Client: The target is the 30S ribosome-binding factor RbfA from Helicobacter.

Target sequence: MQSRVIQQKREAFLKEIINEVFSSLHNEELNTLEIVDVRCSRGKYSAKIFIEASRLSKTQKQNIQKEFKRAKPFIQSSILHASKWFNAPKLILCFDSALQRQNKLDMIFAQISSERDDKGIA

Starting minibinder: SPYGPLNKKELFIVLVDFLMEGREDEARRLFMAQGYSAEEAQRFVDLYRRQPESLESLRRAFRAEQ

Structure prediction before any mutation:
């Protein structure tokens, strides 16, 4: 559908900008991050930035969130400058790991098979 | 099955591919060929109808692992 294509182009555009901004930072907590995906709301009010997190500790994730909060105004300014948007989106950093992806998959298959649980059988 | 045995991740990716193209009958047939019931196959289709972006995002993330 046309709206999905426009959304995908918007998200690819944001991902490109965010990659450039992160790579330009002198902060090693941020300039080494792998951005897996960017998803934004239809109204461009918010954007979620998904970071590959399979090799990140809890302490590293906390430090990354802290440093990202400090960089957020710069990233938002760069988006406004590049995009001609009315407002900068609210930026949300999300960690996405292979373990979390596997857990989501397991939950999906458990959900579709729930009729076999004791509750479903009883 | 034209796909042979698939693990859960491989099956998930192909099922979501079919559903993104509107090929619900093919998704159900594949699911059942992998040993799942028709009811389980329909529940997966119904889940996709309710949460397409969530499943599509998970598919993209699995493909990015390669």
């Amino acid at each position: 559908m046309q709206s999905r294509v426009i959304q995908q182009k918007r998200e690819a555009f944001l991902k490109e900008i965010i990659n450039e901004v992160f790579s330009s930072l002198h902060n090693e907590e941020l300039n080494t991050l792998e951005i897996v995906d960017v998803r934004c709301s239809r109204g461009k009010y918010s954007a979620k930035i998904f970071i590959e997190a399979s090799r990140l500790s809890k302490t590293q994730k906390q430090n990354i969130q802290k440093e990202f909060k400090r960089a957020k105004p710069f990233i938002q300014s760069s988006i406004l400058h590049a995009s001609k948007w009315f407002n900068a989106p609210k930026l949300i950093l999300c960690f996405d790991s292979a373990l979390q992806r596997q857990n989501k998959l397991d939950m999906i298959f458990a959900q579709i098979s729930s009729e076999r649980d004791d509750k479903g059988i009883a | 099955s034209p796909y042979g045995p698939l693990n859960k991740k491989e099956l998930f990716i192909v099922l979501v591919d079919f559903l993104m193209e509107g090929r619900e009958d093919e998704a159900r047939r594949l699911f059942m060929a992998q040993g799942y019931s028709a009811e389980e196959a329909q529940r997966f289709v119904d889940l996709y109808r309710r949460q397409p972006e969530s499943l599509e995002s998970l598919r993209r993330a699995f493909r990015a692992e390669q």

Consultant: Every structure and outcome here comes from computation, not from measured binding.

Client: The first round is Ser57→His, in the binder's fourth helix, where serine hydrogen-bonds to the target's Arg39. Is predicted binding stronger or weaker?

Consultant: Much stronger, and this becomes the current lead. Histidine hydrogen-bonds to the target's Asp37 and rests against Asp37, Arg39 and Phe50. Its ring probably covers strand surface that serine is too small to reach, while still offering a polar partner.

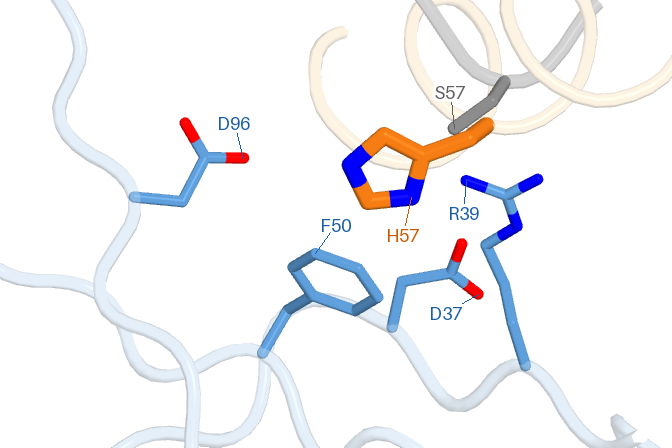
Ser57→His near the target's Asp37, Arg39, Phe50 and Asp96, with the old side chain gray, the new one orange and target residues blue. These views use one predicted model apiece and draw its polar contacts as dashes; a bond that most other predictions lack is treated as absent in the text.

Client: Glu53→Lys changes a binder residue that only grazes the target's Arg4 and Arg39. Suppose I claim it's predicted to beat the current lead. Do you agree?

Consultant: I disagree; it's predicted to bind worse, so Glu53 stays. Lysine merely brushes the target's Gln7, Glu11, Arg39 and Cys40. A positive charge probably suits the nearby arginines less than a negative one does.

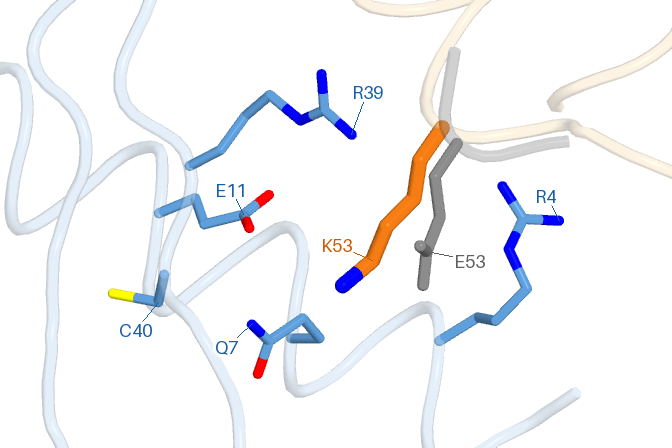
Glu53→Lys with the target's Arg4, Gln7, Glu11, Arg39 and Cys40.

Client: Take Ala61→Gly with Ala64→Asn, both in helix four. Ala61 touches the target's Arg101, and Ala64 skims its Glu34 and Val36. Is the pair affinity-enhancing, reducing or neutral in the model?

Consultant: Affinity-enhancing, as modelled, and both mutations enter the current lead. Neither new residue makes much contact, but the binder's His57 gains a hydrogen bond to the target's Asp96, and its Glu65 meets the target's Ala98. Glycine may let the helix settle closer, though the two effects can't be separated.

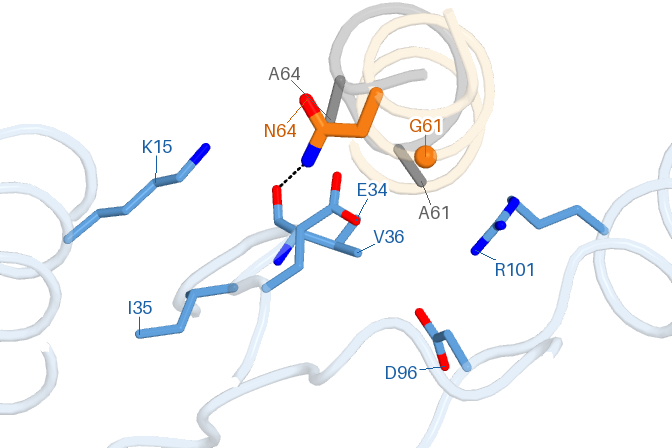
Ala61→Gly and Ala64→Asn with target residues including Glu34, Val36 and Arg101.

Client: In the binder's third helix, Glu40 touches and hydrogen-bonds to the target's Ser113. How does Glu40→Gln compare with the current lead?

Consultant: It's expected to bind about as well, and isn't kept. Glutamine stays against Ser113 without the hydrogen bond, suggesting that neither the bond nor the charge matters much.

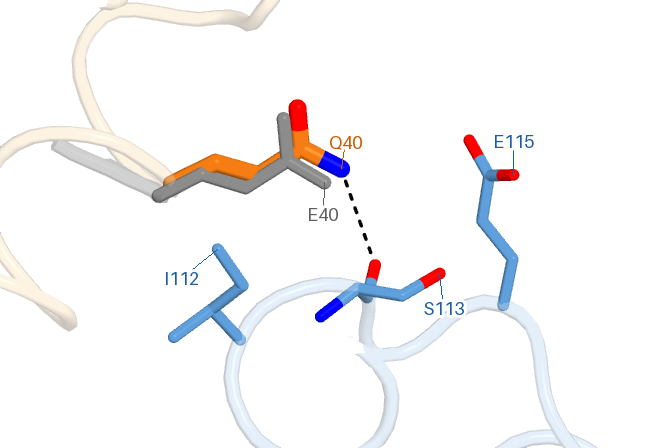
Glu40→Gln with the target's Ile112, Ser113 and Glu115.

Client: Now Lys8→Ile with His57→Tyr. Lys8, in the first helix, lies against the target's Phe109; His57 bonds to its Asp37 and Asp96 and touches Arg39 and Phe50. Stronger or weaker?

Consultant: Far weaker by prediction, so both are dropped. Isoleucine adds contact with the target's Leu105. Tyrosine keeps the Asp96 bond but loses the Asp37 bond and the Arg39 contact. The longer ring may fit poorly between the aspartates, although this round doesn't isolate it.

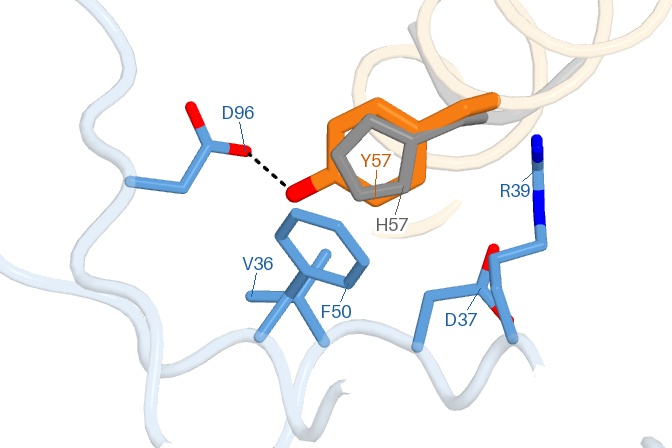
His57→Tyr with the target's Val36, Asp37, Arg39, Phe50 and Asp96.

Client: The binder's Arg43, in helix three, touches the target's Ile112, hydrogen-bonds to its backbone and forms a salt bridge with Asp117. Would you agree that Arg43→Asn binds better?

Consultant: No, predicted binding is about equal, and Arg43 stays. Asparagine preserves both interactions with Ile112, so the lost salt bridge appears dispensable.

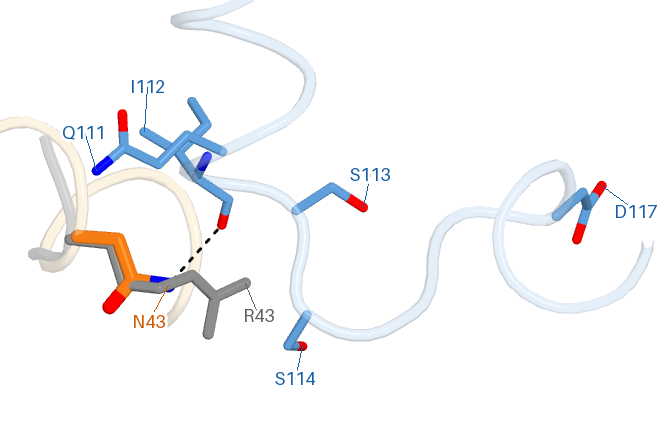
Arg43→Asn with target residues including Ile112 and Asp117.

Client: How would you categorise Arg60→Lys with Asn64→Met? The binder's Arg60 forms a salt bridge with the target's Asp37, while Asn64 hardly reaches Glu34 and Val36.

Consultant: As affinity-enhancing in the prediction, and both join the current lead. Lysine retains the salt bridge, and methionine settles against the target's Ile35 and Val36. That added hydrophobic contact is a plausible reason, but lysine may contribute too.

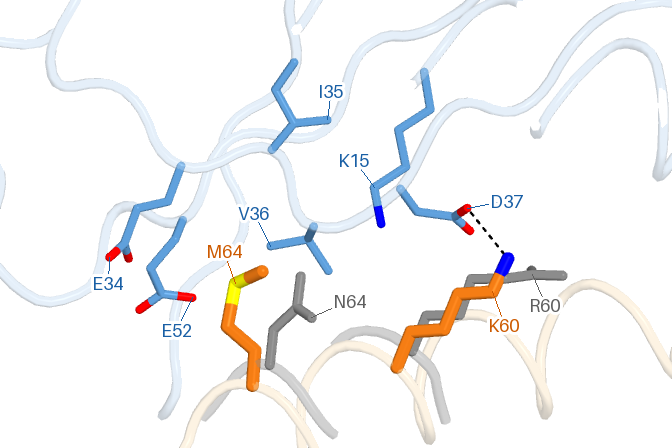
Arg60→Lys and Asn64→Met with target residues including Ile35, Val36 and Asp37.

Client: Describe the binding of Glu40→Trp with His57→Tyr. The old residues hydrogen-bond to the target's Ser113 and to its Asp37 and Asp96, respectively.

Consultant: It's predicted to be much weaker than the current lead's, so neither is kept. Tryptophan touches Ser113 without bonding. Tyrosine reaches the target's Val36 but again gives up the Asp37 bond and the Arg39 contact. Both large setbacks share tyrosine, making it the likelier cause, though it never appears alone.

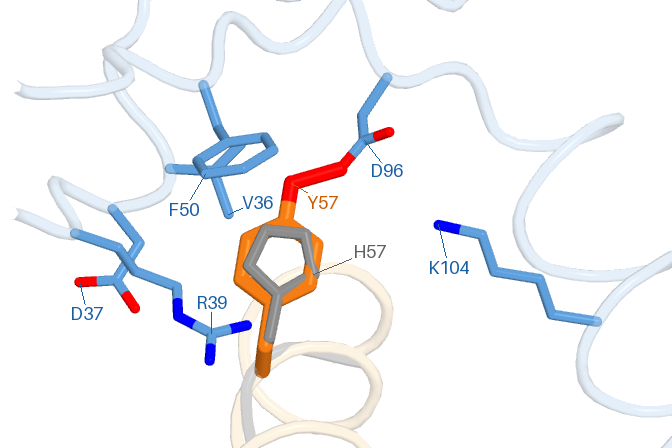
His57→Tyr with target residues including Val36, Asp37, Arg39, Phe50 and Asp96.

Client: What about Glu40→Lys with Leu55→Ile? Glu40 bonds to the target's Ser113, and Leu55, in helix four, just grazes its Ile108. Stronger or weaker?

Consultant: Neither; computed binding is about equal, and the current lead stands. Lysine lies against the target's Ile112 and Ser113, while isoleucine remains marginal. Even reversing the charge at binder position 40 seems tolerable.

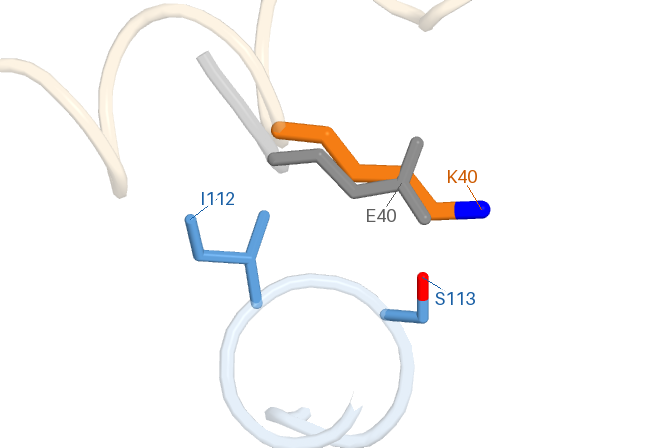
Glu40→Lys with the target's Ile112 and Ser113.

Client: Phe62, in the binder's fourth helix, rests against the target's Arg101 and Leu105. Say I claim Phe62→Tyr is the better binder. Agree or disagree?

Consultant: Disagree; it's predicted to be about equal, so Phe62 remains. Tyrosine keeps those contacts and hydrogen-bonds to the backbone of Arg101. Small losses elsewhere, including the bond from the binder's Glu40 to the target's Ser113, may offset that gain.

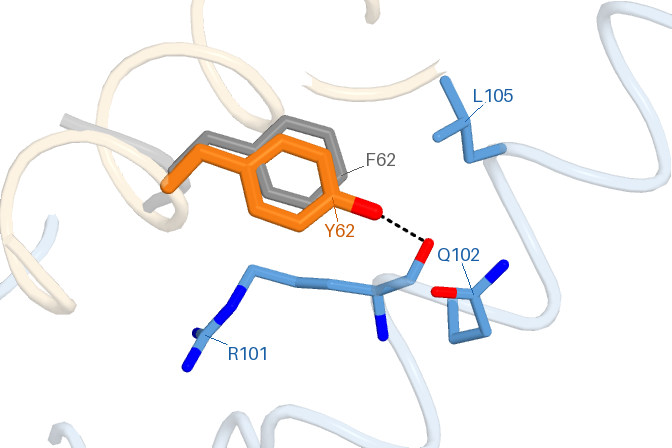
Phe62→Tyr with the target's Arg101, Gln102 and Leu105.

Client: Which category fits Lys8→Asn with Glu56→Lys? Lys8 touches the target's Phe109, and Glu56, in helix four, forms a salt bridge with its Arg4.

Consultant: Strongly affinity-reducing in the model, so both are discarded. Asparagine still meets Phe109, but Lys56 finds no stable partner, and the binder's Glu53 also loses a salt bridge to Arg4. This echoes Glu53→Lys and suggests that the area favors acidic binder residues, though asparagine could share the blame.

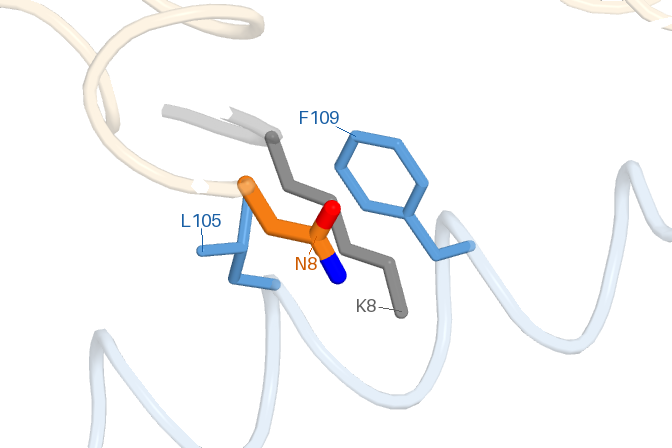
Lys8→Asn with the target's Leu105 and Phe109.

Client: Consider Leu47→Lys with Pro52→Asp. Leu47, in helix three, contacts the target's Ile108, and Pro52, in helix four, its Arg4. How does this variant compare?

Consultant: It's predicted to bind far more weakly than the current lead and is set aside. The binder shifts position: Lys47 hydrogen-bonds to the target's Gln111, Asp52 has no lasting contact, and the salt bridges to Arg4 disappear. Replacing nonpolar side chains with charged ones probably disturbs the fit, but either mutation could be responsible.

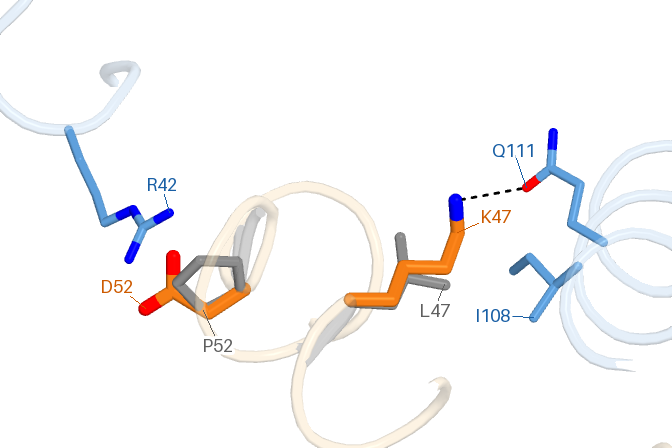
Leu47→Lys and Pro52→Asp with the target's Arg42, Ile108 and Gln111, the old binder overlaid on the new pose.

Client: Next is Tyr36→Ile with Gly61→Leu. Tyr36, in a binder loop, leans on the target's Phe109, while Gly61 scarcely meets Val36 and Arg101. Stronger or weaker?

Consultant: Much weaker, by prediction, and neither carries forward. Isoleucine loses hold of Phe109. Leucine contacts Val36 and Arg101, but the binder's His57 loses its bond to the target's Asp96, and its Glu65 leaves Ala98. Those contacts arrived in the round that introduced glycine, so leucine may be propping the helix away. The lost aromatic contact could also matter.

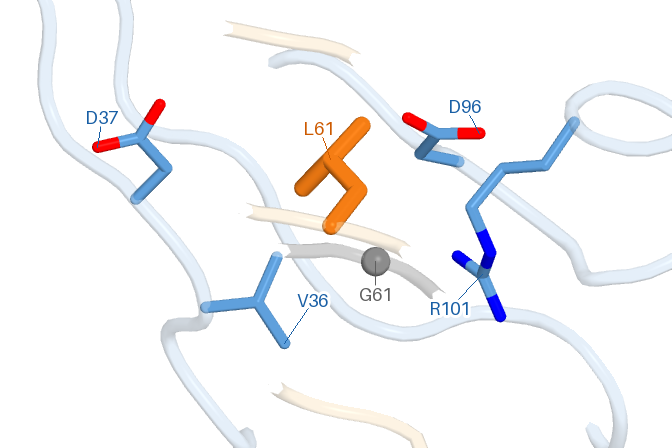
Gly61→Leu with the target's Val36, Asp37, Asp96 and Arg101.

Client: Phe31, in the binder's second helix, touches the target's Phe109 and Ile112, and Glu40 bonds to its Ser113. Do you agree that Phe31→Tyr with Glu40→Asp improves binding?

Consultant: No, the two designs are predicted to be about level, and the current lead stays. Tyrosine keeps Phe109 but not Ile112, while aspartate touches Ile112 and forms a salt bridge with the target's Arg116. Some hydrophobic contacts lapse elsewhere, so gains and losses may cancel.

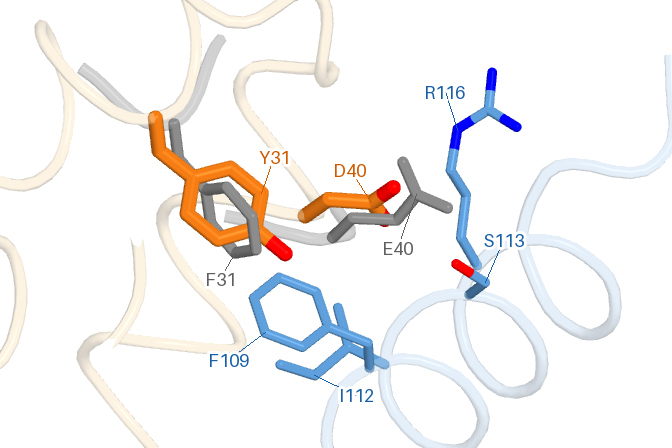
Phe31→Tyr and Glu40→Asp with the target's Phe109, Ile112, Ser113 and Arg116.

Client: How do you categorise Arg43→Thr with Gly61→Val? Arg43 bonds to the backbone of the target's Ile112, and Gly61 sits just by its Val36 and Arg101.

Consultant: Sharply affinity-reducing, as computed, so neither is adopted. Threonine touches Ile112 but lacks the backbone bond that arginine and asparagine make. Valine meets Val36 and Arg101, and the binder's Glu65 again leaves the target's Ala98. Crowding at position 61 would fit both the leucine and valine results, though the missing bond may contribute.

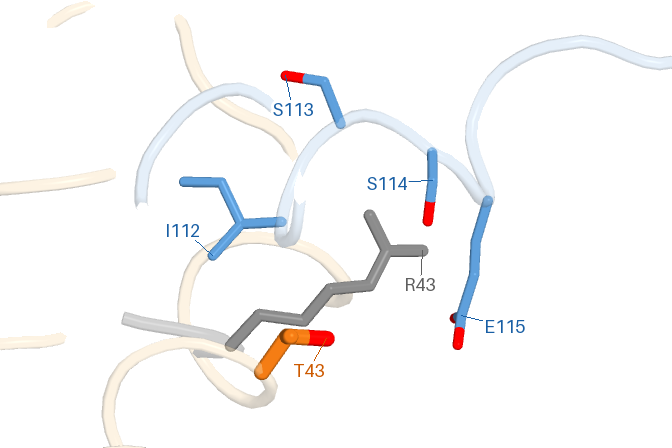
Arg43→Thr with the target's Ile112, Ser113, Ser114 and Glu115.

Client: Describe the binding of Lys8→Arg with Leu58→Gln. Lys8 touches the target's Phe109, and Leu58, in helix four, lies along its Arg101 and Lys104.

Consultant: It's expected to bind about as the current lead does, and isn't kept. Both new residues preserve those contacts, and glutamine adds a hydrogen bond to the backbone of Arg101. Those long, charged target side chains can apparently accept a polar neighbor.

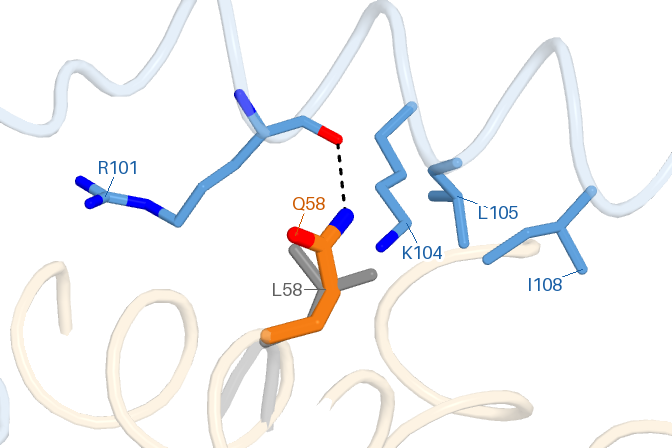
Leu58→Gln with the target's Arg101, Lys104, Leu105 and Ile108.

Client: Which design comes out best overall?

Consultant: The one carrying Ser57→His, Arg60→Lys, Ala61→Gly and Ala64→Met, the last by way of asparagine. It's predicted to bind far better than the start, with a confidently modelled interface.

Final sequence: SPYGPLNKKELFIVLVDFLMEGREDEARRLFMAQGYSAEEAQRFVDLYRRQPESLEHLRKGFRMEQ

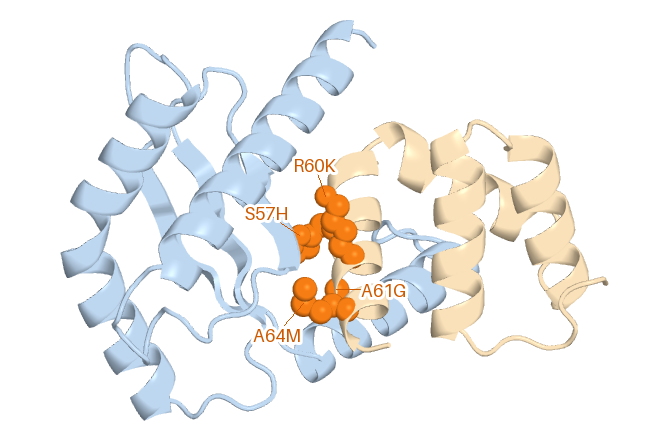
The final complex, with the target pale blue, the binder pale orange and side chains that differ from the start as orange spheres.

Client: So what does this target want from a binder?

Consultant: The predictions favor a close fit between the binder's fourth helix and the target's strands. Histidine at 57, the clearest single gain, links the target's Asp37 and Asp96. Around it, they favor a positive residue at 60 for Asp37, glycine at 61, and methionine at 64 against Ile35 and Val36, though these choices come from paired mutations. Acidic residues at binder positions 53 and 56 suit the target's Arg4, and Glu65 pairs with its Arg101.

The target's helical patch of Leu105, Ile108, Phe109 and Ile112 is covered by the binder's Leu11, Phe12, Phe31, Tyr36, Phe44, Leu47 and Phe62, and is probably best met with hydrophobic or aromatic side chains. Binder position 43 seems to need a backbone hydrogen bond to Ile112 more than a charge, while 40 accepts varied polar residues.

The predictions disfavor lysine at 53 and, on evidence from paired mutations, lysine at 56, tyrosine at 57, bulk at 61, and charges at 47 and 52 together.